The target was a bacterial ATPase, possibly a single domain of it.

Target sequence: MIEISLEKRCLTIDRITGALAQAAYSRSAMKPELLTRLEQLAAPYAPLPSWSVHPNTIRALVRRYSEQSAFYPLEEMAQWLAYQRYGLFLLPGHQPLFYARTEHKTVCPNRSATAALGEACLGLVMQSLYHGRLLARPIGDYPDAVCAHPTDQTLYLGEAKATAAQTVDDIKRVIDSELPRFIPFVVAANALDNTPTKVLGLLVGTTILSSDQWHCAISEVQV

Starting minibinder sequence: GMSEEERRDSEEFLRQIASFLYWYARDLGKSEEQARAHAKKFFEFFGGEELLEDFFEEIRRRER

All structures and binding outcomes described here were computed predictions, and none was measured experimentally.

The first mutant carried F13H in helix 1 of the binder, where Phe13 lay against target Gln22, Tyr25, Arg181, Pro184 and Phe185. In this variant, the predicted interaction was greatly strengthened relative to the starting design. His13 kept these contacts except Phe185 and hydrogen-bonded to the backbone of target Arg181. Binder Gln16 also gained a hydrogen bond to Arg181, although binder Lys41 lost its salt bridge to target Asp193. Histidine probably suited the site by combining a flat ring with a hydrogen-bond donor. This mutant became the reference, the design on which further substitutions were made and judged.

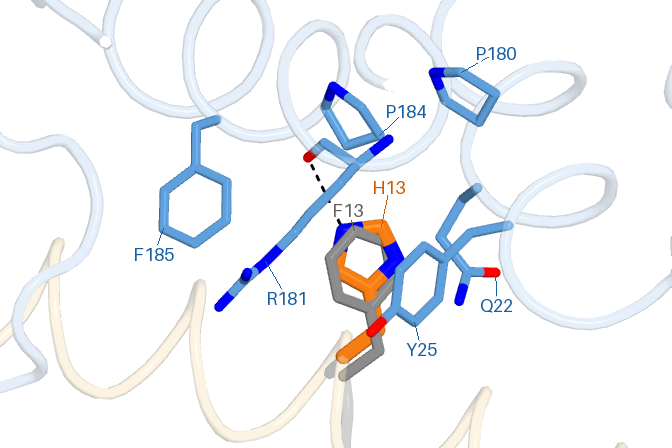
F13H, with the old side chain in gray, the new one in orange, and target residues including Tyr25, Arg181 and Pro184 in blue. In every panel, a dashed line is a polar contact in that particular model; the text counts only contacts that most of the models share.

H13I replaced the binder histidine that touched target Gln22, Tyr25 and Pro184 and bonded to the Arg181 backbone. Predicted binding was far looser than for the reference. The mutant could not be placed reliably on the target, so its contacts were unknown. Isoleucine has neither a ring nor a side-chain donor, and either deficit may have mattered.

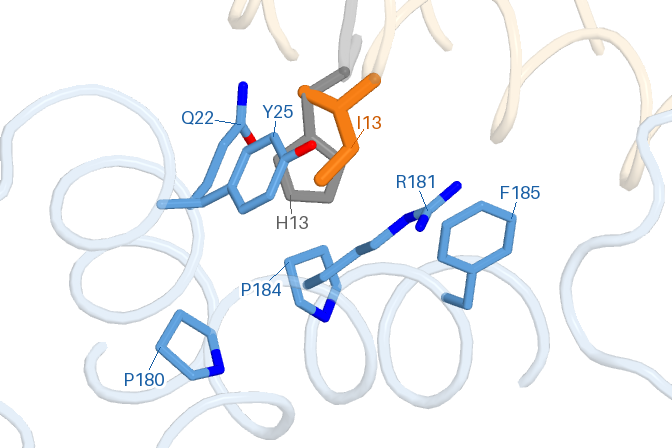
H13I beside target Gln22, Tyr25, Arg181 and Pro184.

K30T and F46S were introduced together. Binder Lys30, in a loop, had no stable target contact, whereas Phe46 in helix 2 rested on target Ala19 and Gln22. The mutant was predicted to bind much more loosely than the reference, and no dependable arrangement of the complex emerged. Loss of the phenyl ring was the likelier cause, but the substitutions were not tested separately.

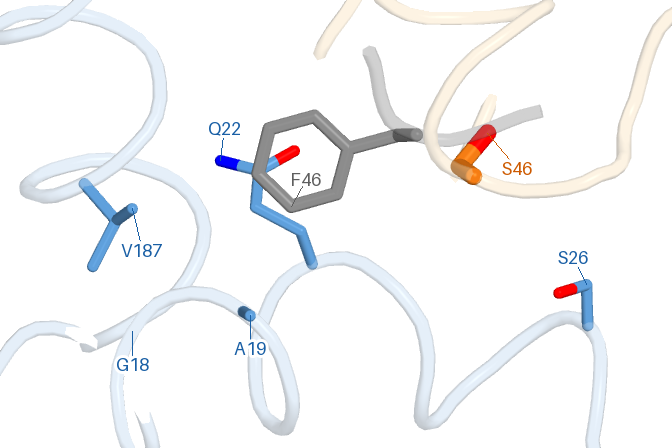
F46S near target Gly18, Ala19, Gln22 and Val187.

D9V altered a helix 1 position where binder Asp9 touched target Ser26. Compared with the reference, it was predicted to enhance affinity. Val9 retained that contact and reached target Tyr25, while binder Phe46 gained contact with target Pro184. A small nonpolar side chain probably lay against the tyrosine ring more readily than a carboxylate, which is costly to remove from water. D9V joined F13H in the reference.

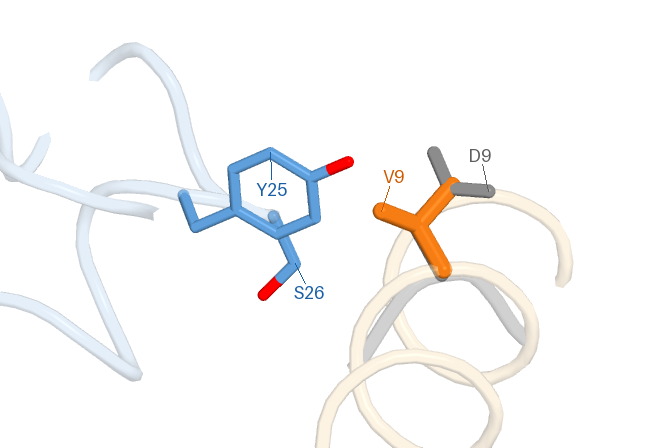
D9V with target Tyr25 and Ser26.

H13F restored the starting residue in this new background, in which binder His13 still bonded to the target Arg181 backbone and touched Gln22, Tyr25 and Pro184. The prediction was reduced binding. Phe13 regained target Phe185, but the backbone bond disappeared, as did the bond from binder Gln16 to Arg181. This suggested again that polar contacts to Arg181 were worth more than extra nonpolar packing here.

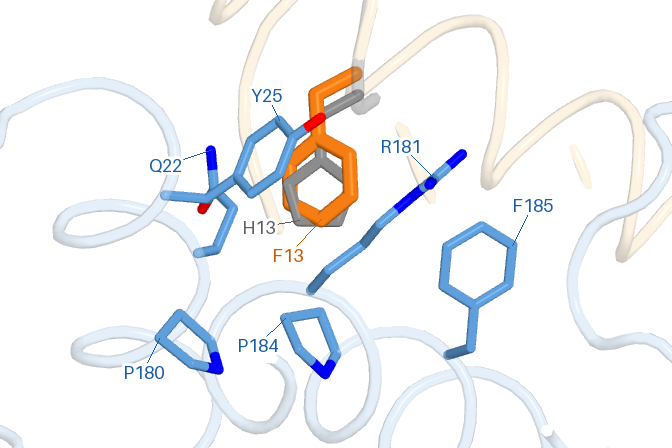
H13F among target Tyr25, Arg181, Pro184 and Phe185.

F46H changed the binder ring that now spanned target Gly18, Ala19, Gln22, Pro184, Val187 and Ala188. The substitution appeared to hurt predicted binding. His46 hydrogen-bonded to target Gln22 but gave up the packing, and binder Ser10 and His13 lost their own contacts with Gln22. The exchange that had helped at position 13 was probably too polar for this largely hydrophobic patch.

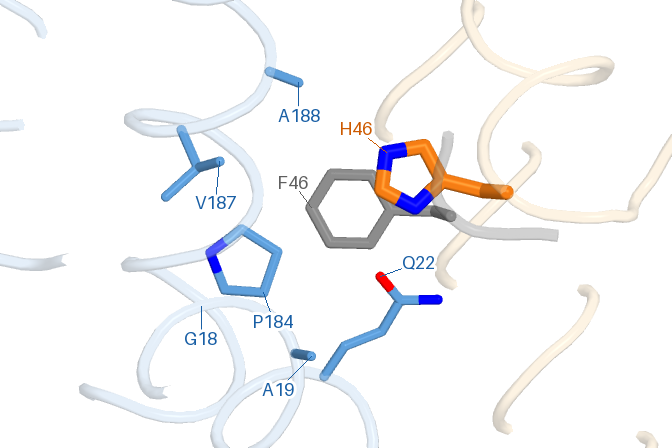
F46H facing target Ala19, Gln22, Val187 and Ala188.

F20G removed the side chain of binder Phe20, which projected from helix 1 among target Pro138, Pro143, Val146, Leu157 and Phe185. In this variant, the modelled interaction was severely weakened, and the binder's position became uncertain. Glycine presumably left the hydrophobic pocket empty, and its flexibility may also have destabilized the helix.

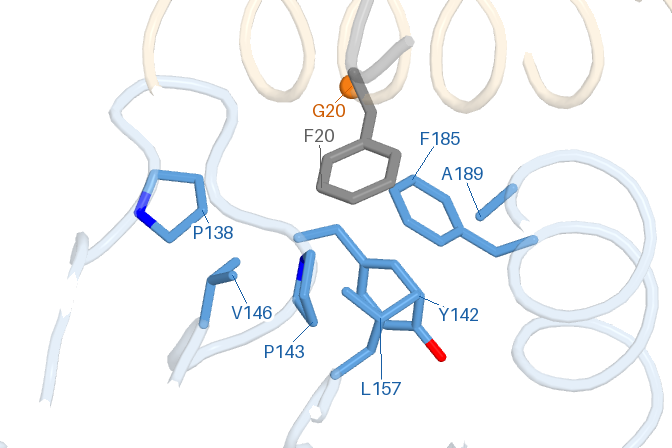
F20G amid target Pro138, Pro143, Val146, Leu157 and Phe185.

F46Y added a hydroxyl to binder Phe46, which bridged the target surfaces around Ala19 and Val187. The mutant was computed to be a looser binder than the reference. Tyr46 touched only target Ala19, and binder Ser10 lost its backbone hydrogen bond to target Gln22. As with histidine, a polar group seemed to keep the ring from settling into the patch, so aromatic character alone was apparently insufficient.

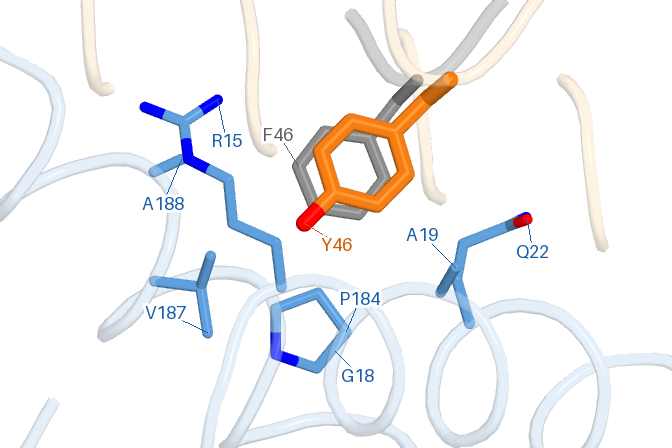
F46Y alongside target Ala19, Gln22, Pro184 and Val187.

Y24L and F45E were combined in the next mutant. Binder Tyr24 in helix 1 had contacted target Val146 and Leu155, and Phe45 in helix 2 had lain against target Arg15 and Val187. The mutant was predicted to bind far more tightly than the reference. Leu24 only grazed Val146, while Glu45 formed a salt bridge with Arg15. Neighbouring binder Phe46 gained packing against target Arg15 and Ala191 and a backbone hydrogen bond to Gln22, which binder Ser10 and His13 no longer touched. Charge pairing was a plausible contributor, although neither substitution was isolated. Both were carried into the reference.

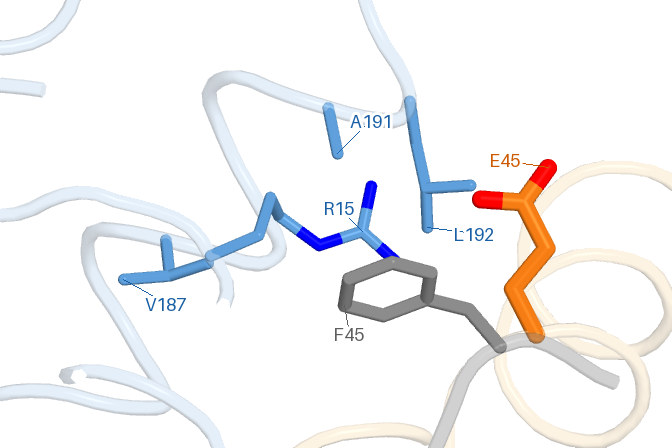
F45E with target Arg15, Val187, Ala191 and Leu192.

F20Q was paired with R62V. Binder Phe20 occupied the pocket lined by target Pro138, Pro143, Val146, Leu157 and Phe185, while Arg62 in helix 3 merely brushed target Ile139. Compared with the reference, the pair was predicted to reduce affinity sharply. Gln20 touched only target Tyr142 and Phe185, Val62 made no lasting contact, and binder His13 and Gln16 lost their hydrogen bonds to target Arg181. Poor filling of the pocket would agree with F20G, though a contribution from R62V could not be excluded.

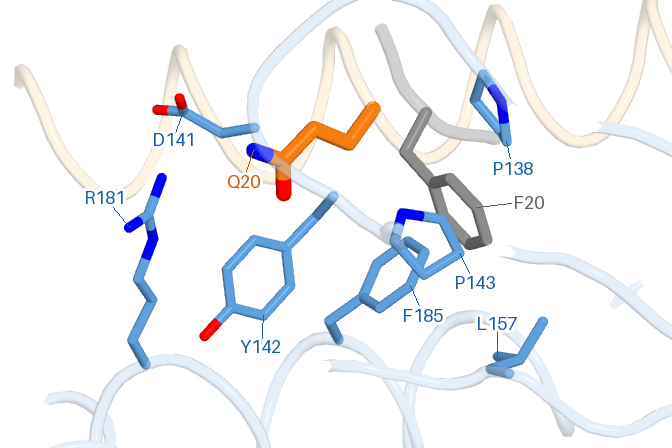
F20Q near target Pro138, Tyr142, Pro143 and Phe185.

I17M replaced binder Ile17, which sat in helix 1 against target Pro184 and Phe185. The prediction was essentially no change in binding, and the reference was kept. Met17 touched the same residues, suggesting that its flexible nonpolar chain could adapt to the space that isoleucine had filled.

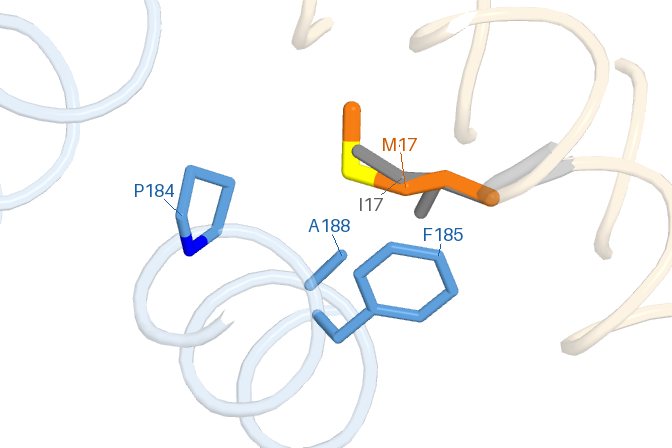
I17M beside target Pro184, Phe185 and Ala188.

Q16D and K41M were made together. Binder Gln16 in helix 1 had hydrogen-bonded to target Arg181, and Lys41 in helix 2 had leaned on target Leu192. The pair appeared neutral for predicted binding and was not retained. Asp16 lost the bond and made only marginal contact with target Phe185, while Met41 stayed on Leu192, probably mimicking the aliphatic part of lysine. The Gln16 bond therefore seemed dispensable, unless the substitutions offset each other.

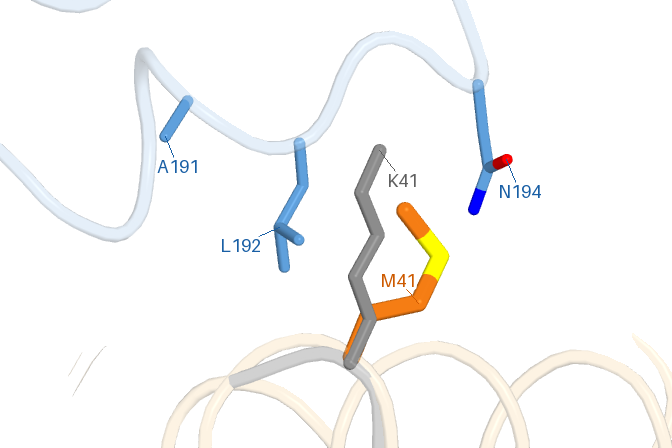
K41M next to target Ala191, Leu192 and Asn194.

I17L exchanged the binder isoleucine on target Pro184 and Phe185 for its isomer. In this variant, the predicted interaction was greatly weakened. Leu17 kept the same partners, so its own contacts did not explain the result. Elsewhere, binder His13 lost its bond to the target Arg181 backbone and binder Glu6 left target Ser26 and Arg27, while binder Leu24 and Lys30 gained contacts around target Leu192. Leucine's branch, farther from the backbone than isoleucine's, may have shifted the helix in a way that unbranched methionine did not.

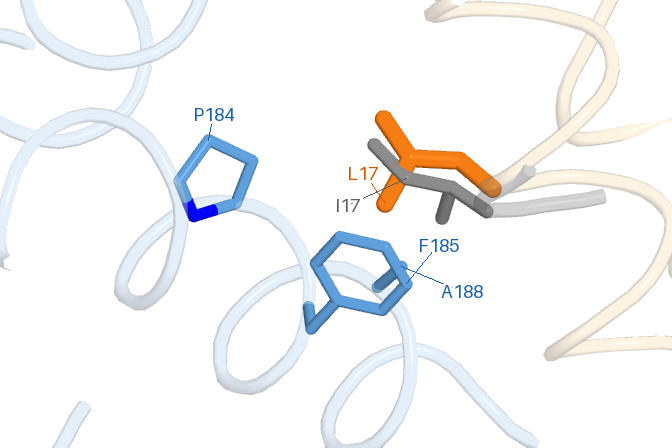
I17L with target Pro184, Phe185 and Ala188.

L21V shortened binder Leu21, a helix 1 residue touching target Ala188, Ala189 and Leu192. Predicted binding was about the same as for the reference, which stayed in place. Val21 reached only Ala188, and binder Lys41 and Phe46 also lost contacts, but binder Ser10 and His13 re-engaged target Gln22. These gains may have balanced the losses.

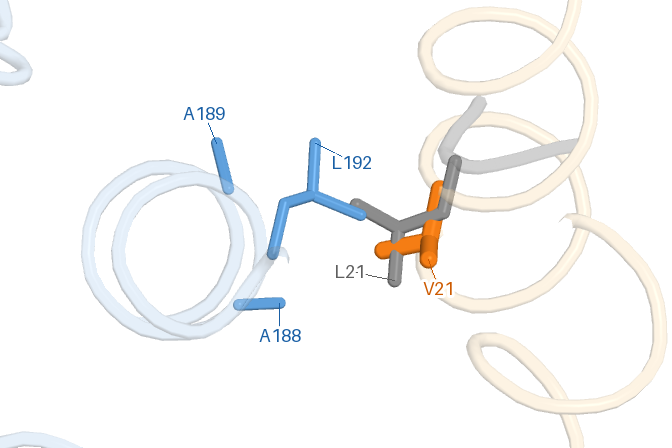
L21V opposite target Ala188, Ala189 and Leu192.

E6Q and H13E both altered helix 1. Binder Glu6 had rested on target Ser26 and Arg27, and His13 had packed among target Tyr25, Arg181 and Pro184 while bonding to the Arg181 backbone. The mutant was predicted to bind much more loosely than the reference. Gln6 had no persistent contact, Glu13 kept only Tyr25, and binder Val9 came away from target Tyr25 and Ser26. Charged glutamate cannot donate a hydrogen bond to a backbone carbonyl, which would fit the other results at position 13, but E6Q may have shared responsibility.

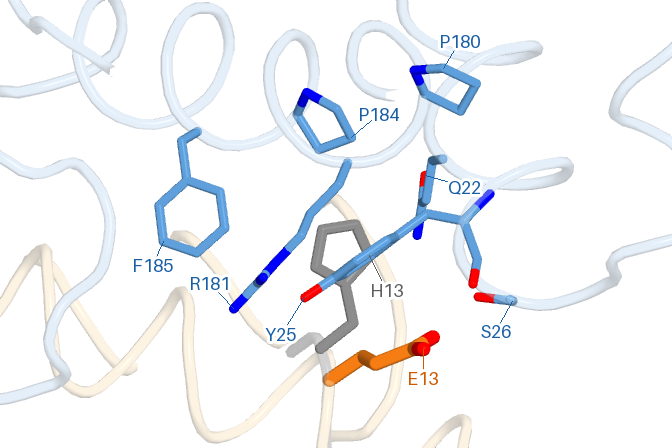
H13E among target Tyr25, Ser26, Arg181 and Pro184.

The best design overall carried D9V, F13H, Y24L and F45E. It was predicted to bind far better than the starting design, and its interface was modelled with confidence.

Final sequence: GMSEEERRVSEEHLRQIASFLYWLARDLGKSEEQARAHAKKFFEEFGGEELLEDFFEEIRRRER

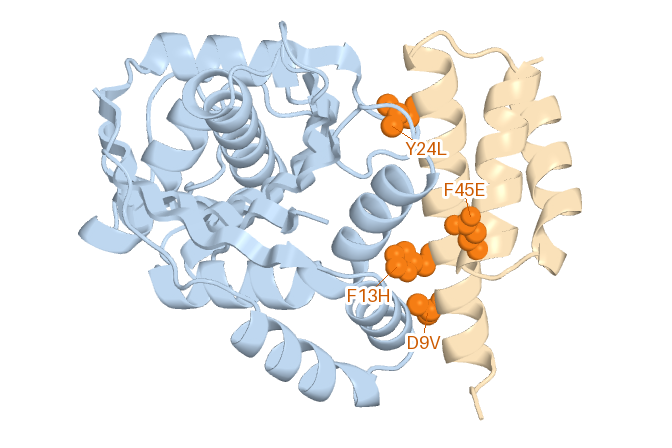
The final complex, with the target in pale blue, the binder in pale orange and the side chains that differ from the start as orange spheres.

Taken together, the predictions favored a hydrophobic binder face supported by well-placed polar groups. The main nonpolar anchors were Phe20, in the target pocket around Pro143, Leu157 and Phe185, and Phe46, against target Val187 and Ala188. Position 13 did best with histidine, which could both pack and bond to the target Arg181 backbone, and position 9 with valine beside target Tyr25. Glutamate at 45, opposite target Arg15, was favored in combination with leucine at 24. Position 17 accepted isoleucine or methionine, and both L21V and the Q16D and K41M pair were tolerated. The predictions argued against small or polar side chains at 20 and 46, including tyrosine at 46, against phenylalanine, isoleucine and probably glutamate at 13, and against leucine at 17, however conservative that exchange appeared.